# Reshaping a minibinder for an EspG family protein

The target is an EspG family protein.

Target sequence: MSNTPMAANPLTRAVLEIDEYASGLGWDQPARLFALVDTARLRAQEPGLAAQLGLRDEPETTGLTPIEQEEIPAGKPLDEFLGTIAWPDAVAGCALTVERLMLPPSAEASVPEGLSEKKLTQWVAQHPDRQEVRMTVAVLRDGTRDSALRLREKDSPTEVLTGGALVPGLAEALSATFED

Starting binder: MKLIELFSYNKGGNRYHVYVDDDGEFYIYDAATRKLRRLSEKEMMELLEEFILNIENLLKEIFKDR

Every structure and binding effect described here is a computational prediction, not a measurement.

## Variant 1

The binder gets threonine in place of Phe7, a first-strand residue resting against target Leu161, and lysine in place of Gly12, a loop residue with no steady contact. This variant is predicted to engage the target far less strongly than the starting design, and is dropped. It finds no reliable binding position, perhaps because threonine is too small and polar to cover Leu161, though losing the flexible glycine could also matter.

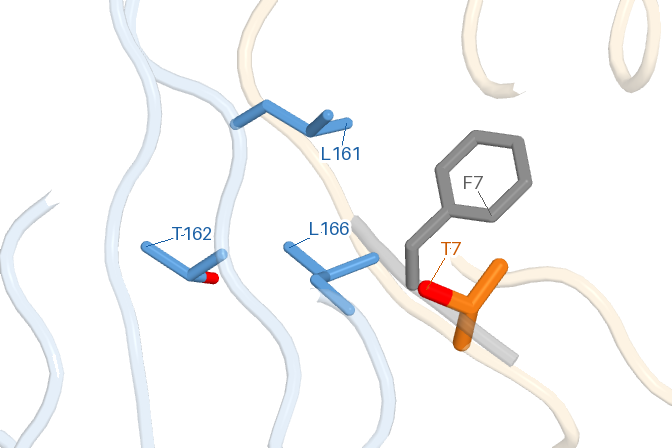
Threonine (orange) in place of Phe7 (gray), overlaid on the earlier pose, with target Leu161, Thr162 and Leu166 in blue. The close-ups each come from a single predicted structure, whose polar contacts are dashed; the text goes by what most predictions agree on, which may be fewer bonds.

## Variant 2

Methionine goes in place of Glu49, which touches target Pro104 and hydrogen-bonds to Ser106 from the binder's first helix. Valine goes in place of Ile52, a loop residue nestled among target Met102, Leu103, Pro104, Gln131 and Leu151. The pair appears highly detrimental to predicted binding and is discarded. No dependable complex emerges, so either lost hydrogen bonds or reduced packing could be responsible.

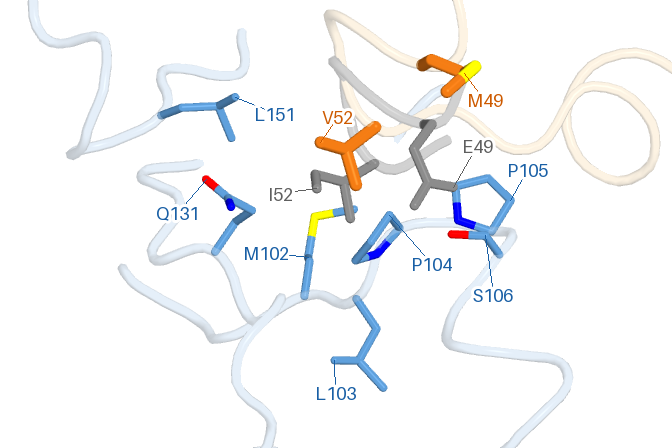
Valine in place of Ile52 and methionine in place of Glu49, near target Met102, Pro104 and Ser106.

## Variant 3

Next come glutamine in place of Arg15, which hydrogen-bonds to target Thr162 from the second strand, and serine in place of Lys60, a second-helix residue without steady target contact. With both installed, the binder is predicted to roughly match the starting design, which stays. Gln15 loses the hydrogen bond, suggesting that it contributes little.

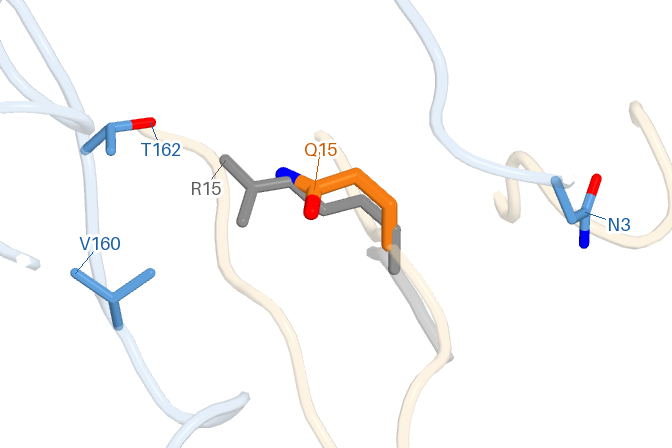
Glutamine in place of Arg15, near target Asn3, Val160 and Thr162.

## Variant 4

This variant has isoleucine in place of Asn10, a first-strand residue that hydrogen-bonds to the backbone of target Thr158 and Val160, and aspartate in place of Glu49, the partner of target Ser106. The prediction is looser binding, so neither is kept. The binder's placement becomes uncertain. Isoleucine's side chain cannot hydrogen-bond and aspartate has a shorter reach, and either might hurt.

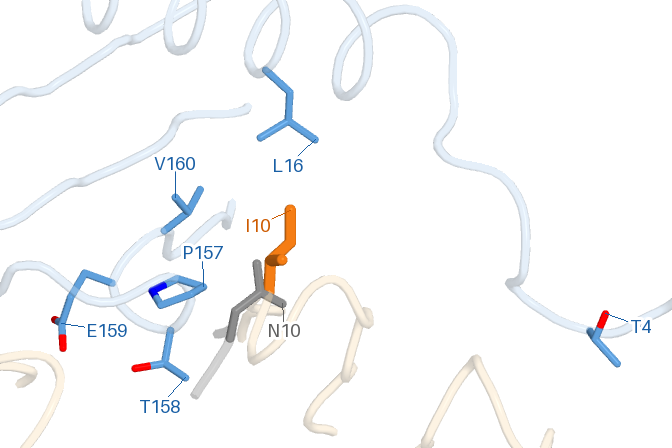
Isoleucine in place of Asn10, near target Thr158, Glu159 and Val160.

## Variant 5

Leucine goes in place of Tyr9 on the first strand, and isoleucine in place of Leu53 in the loop between the helices. Both old residues lean on target Leu161. Following these replacements, the modelled complex shows improved binding, making this the best design so far.

Both new side chains still touch Leu161, while binder Asn10 shifts its packing from target Thr158 to Val160. The new aliphatic shapes may fit around Leu161 better, though neither can be credited alone.

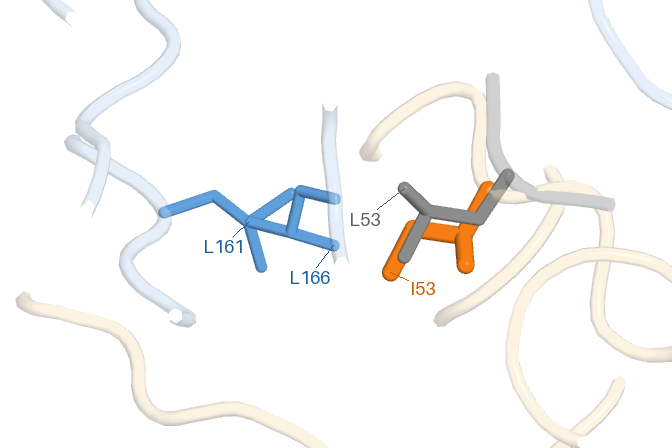
Isoleucine in place of Leu53, near target Leu161 and Leu166.

## Variant 6

The same loop receives phenylalanine in place of Ile53, which touches target Leu161, and tyrosine in place of Asn54, which hydrogen-bonds to target Glu108. Here the replacements sharply lower predicted binding and are set aside. There is no trustworthy pose to inspect, but adjacent aromatic rings may crowd the loop.

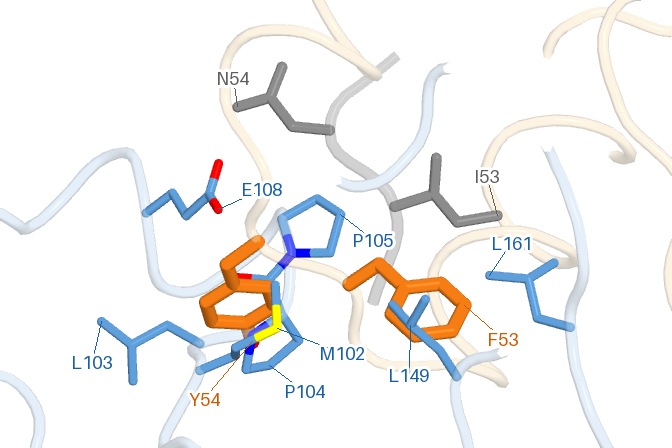
Phenylalanine in place of Ile53 and tyrosine in place of Asn54, overlaid on the earlier pose near target Glu108, Leu149 and Leu161.

## Variant 7

Serine goes in place of Glu49, beside target Pro104 and Ser106, and arginine in place of Glu61, a second-helix residue that forms a salt bridge with target Arg145. This variant is expected to engage the target far less strongly than the best design so far, which stands. No convincing complex forms. Arg61 might repel Arg145, although shortening residue 49 could contribute too.

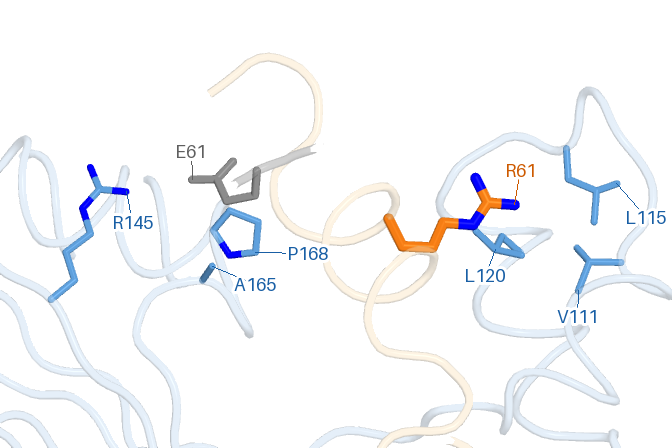
Arginine in place of Glu61, overlaid on the earlier pose near target Arg145, Ala165 and Pro168.

## Variant 8

Two binder loops change, with asparagine in place of Gly13, which grazes target Thr158, and alanine in place of Glu50, which pairs with target Lys154 but sits near the like-charged Glu159. The combination appears largely inconsequential for predicted binding and is not adopted.

Ala50 hydrogen-bonds to Lys154 through its backbone, and binder Lys11 gains a salt bridge with Glu159. Together with reduced repulsion, these may offset the lost charge pair.

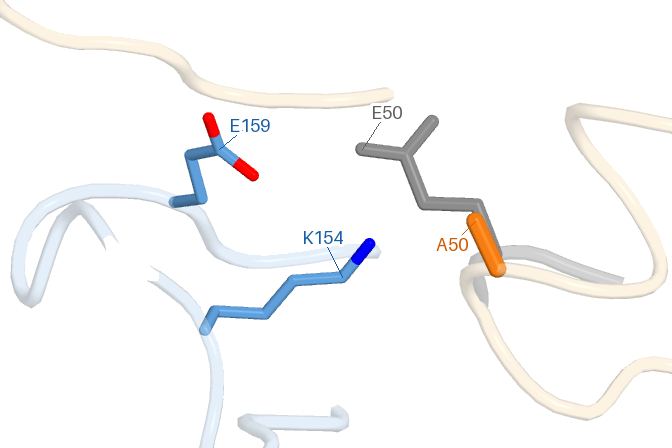
Alanine in place of Glu50, near target Lys154 and Glu159.

## Variant 9

Methionine goes in place of Ile52, on the target's Met102 patch, and histidine in place of Asn54, the partner of target Glu108. With these changes, the binder is predicted to roughly match the best design so far, which remains. Met52 keeps the patch and adds target Leu103, while His54 hydrogen-bonds to Glu108 and the Leu103 backbone. Each seems to preserve its predecessor's role.

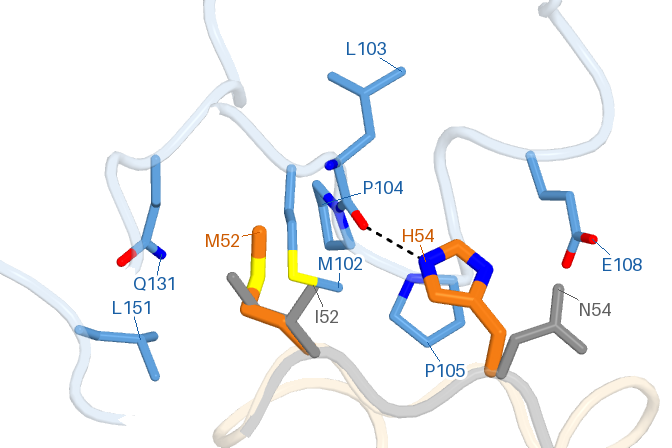
Methionine in place of Ile52 and histidine in place of Asn54, near target Met102, Leu103 and Glu108.

## Variant 10

Now valine stands in place of Phe7, which covers target Leu161, and phenylalanine in place of Glu49, which bonds to target Ser106. The computed result is much looser binding, and both are dropped. Without a settled pose, the cause could be valine's smaller surface, the bulky ring at position 49, or both.

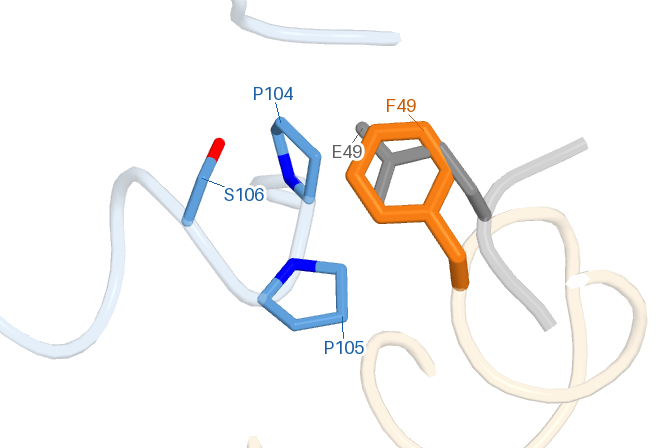
Phenylalanine in place of Glu49, near target Pro104, Pro105 and Ser106.

## Variant 11

Tyrosine goes in place of Phe7, against target Leu161, and phenylalanine in place of Leu58, which meets target Ala165 from the second helix. Following these replacements, predicted binding is severely impaired, so neither stays. The binder cannot be placed reliably, possibly because the added hydroxyl or the larger residue 58 does not fit a snug nonpolar surface.

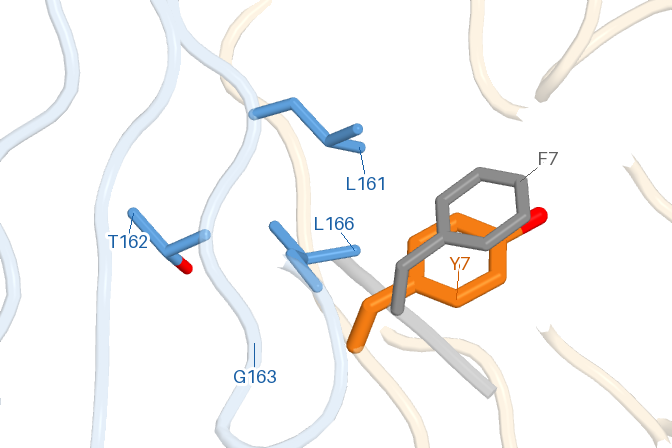
Tyrosine in place of Phe7, near target Leu161, Thr162 and Leu166.

## Variant 12

The binder takes leucine in place of Ser8, whose backbone pairs with target Thr162, and tyrosine in place of Glu50, the salt-bridge partner of target Lys154. Here predicted binding holds about steady, and the best design so far is unchanged. Leu8 keeps the backbone bond, which needs no particular side chain. Tyr50 lies against Lys154 and hydrogen-bonds to target Glu159, plausibly compensating for the salt bridge.

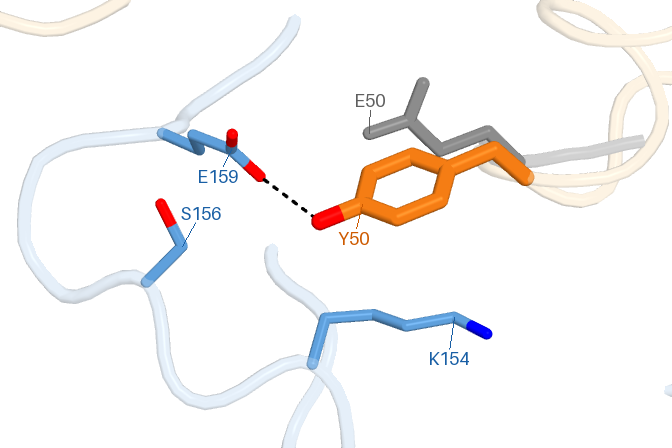
Tyrosine in place of Glu50, near target Lys154, Ser156 and Glu159.

## Variant 13

Proline goes in place of both Glu50, near target Lys154 and Glu159, and Ile52, on the target's Met102 patch. This variant is predicted to engage the target far more strongly than the best design so far, and succeeds it.

The Pro50 backbone hydrogen-bonds to target Gln131, and Pro52 sits against target Met102, Gln131 and Val133. Binder Phe51 now reaches target Leu149 and Leu151, and binder Leu48 meets target Leu161 as binder Ile53 leaves it. The prolines may stiffen the loop into a shape suited to this hydrophobic surface. The gain comes even though binder Glu49 loses its hydrogen bonds to target Ser106.

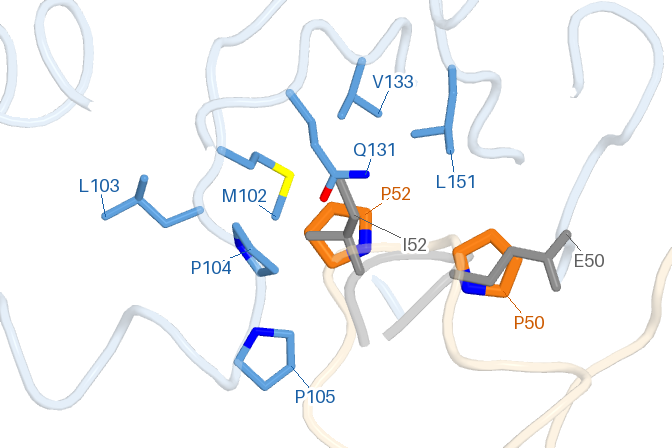
Prolines in place of Glu50 and Ile52, near target Met102, Gln131, Val133 and Leu151.

## Variant 14

Threonine goes in place of Asn10, backbone-paired with target Val160, and methionine in place of Phe51, which spans target Leu149, Leu151 and Leu161. The pair appears strongly detrimental to predicted binding and is rejected. Both new residues keep those partners, so the contacts do not explain the drop. Flexible methionine may fill the leucine cluster less well than a flat ring, but threonine could share the blame.

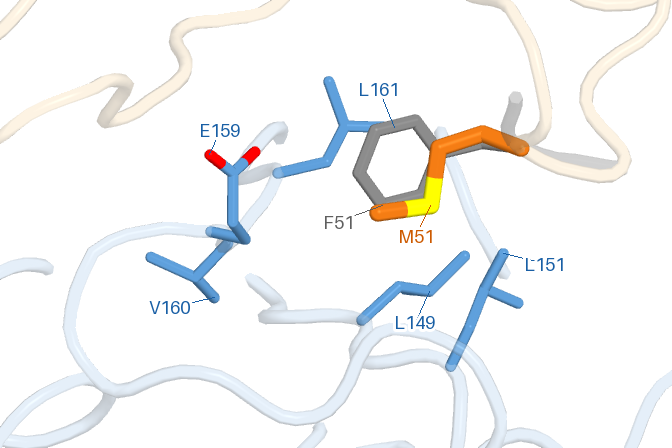
Methionine in place of Phe51, near target Leu149, Leu151 and Leu161.

## Variant 15

This variant has arginine in place of Lys11, a first-strand residue salt-bridged to target Glu159, and threonine in place of Pro50, whose backbone bonds to target Gln131. With both present, the binder is predicted to underperform the best design so far, which is retained. Arg11 keeps the salt bridge, but Thr50 trades Gln131 for target Lys154, and binder Pro52 loses target Val133. That suggests a less favorable loop shape.

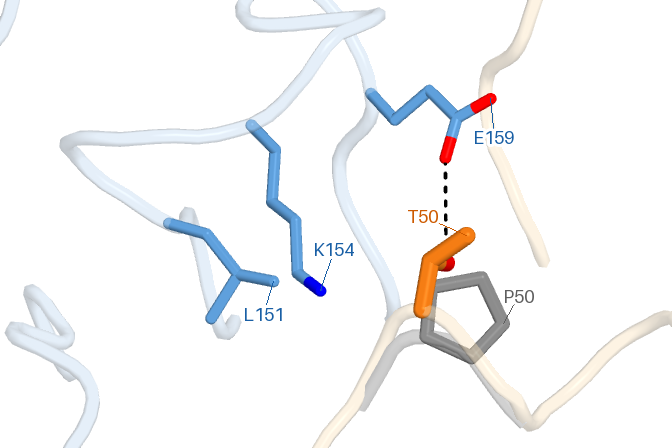
Threonine in place of Pro50, near target Leu151, Lys154 and Glu159.

## Variant 16

Glutamate goes in place of both Ala31, a loop residue that brushes target Met6, and Lys60, which has no lasting target contact. The prediction is tighter binding, and this becomes the best design so far. Neither glutamate touches the target steadily, so direct contacts offer no explanation. Longer-range electrostatics or an effect on the binder's fold might be involved.

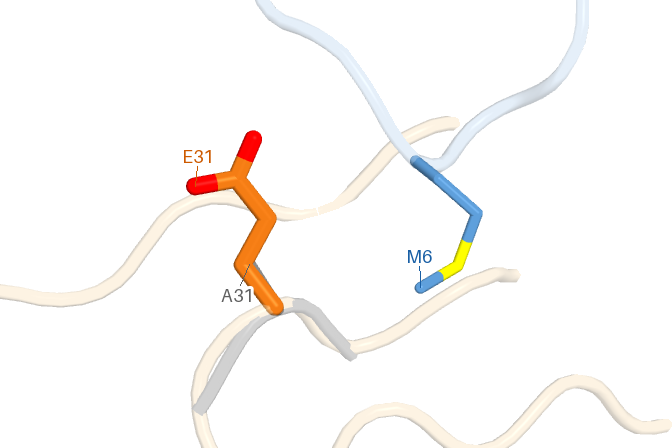
Glutamate in place of Ala31, with target Met6.

## Variant 17

Arginine goes in place of Phe7, against target Leu161, and glutamine in place of Leu58, against target Ala165 and Leu166. Following these replacements, modelled binding is greatly impaired, and they are discarded. No clear binding position emerges, probably because charged and polar side chains suit these nonpolar partners poorly.

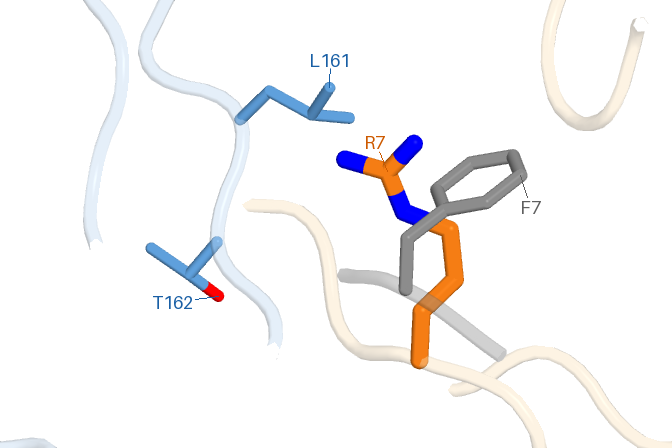
Arginine in place of Phe7, overlaid on the earlier pose near target Leu161 and Thr162.

## What this target wants from a binder

The best design overall is variant 16, with a confidently modelled interface and far better predicted binding than the start. It carries forward Leu9, Glu31, Pro50, Pro52, Ile53 and Glu60.

Final binder: MKLIELFSLNKGGNRYHVYVDDDGEFYIYDEATRKLRRLSEKEMMELLEPFPINIENLLEEIFKDR

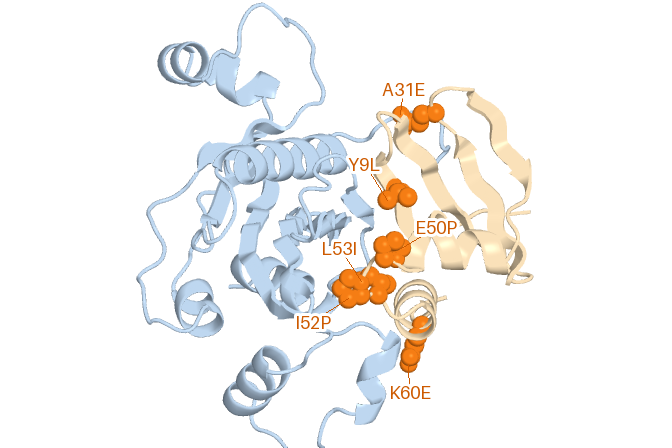
The final complex, with the target pale blue, the binder pale orange and side chains that differ from the start as orange spheres.

The predictions favor a binder strand that pairs with the target's backbone, joining binder positions 8 and 10 to target Thr162 and Val160. Alongside it, they favor hydrophobic cover for target Leu161, supplied by binder Phe7, Leu9, Leu48 and Phe51.

In the loop between the binder's helices, they favor prolines at 50 and 52 flanking an aromatic Phe51, facing target Met102, Gln131, Val133, Leu149 and Leu151. Binder position 53 suits an aliphatic residue, and 54 a hydrogen-bond donor for target Glu108, such as asparagine or histidine. Binder Leu58 and Ile62 add nonpolar packing around target Ala165. The binder's side chains at 8, 13 and 15 look more forgiving.

The predictions disfavor every variant that replaces binder Phe7, Asn10, Glu49 or Leu58, as well as those with methionine at 51, threonine at 50, arginine at 61 or large aromatics at both 53 and 54. Because the replacements all come in pairs, these are combinations to avoid, and the cost of any single one remains uncertain.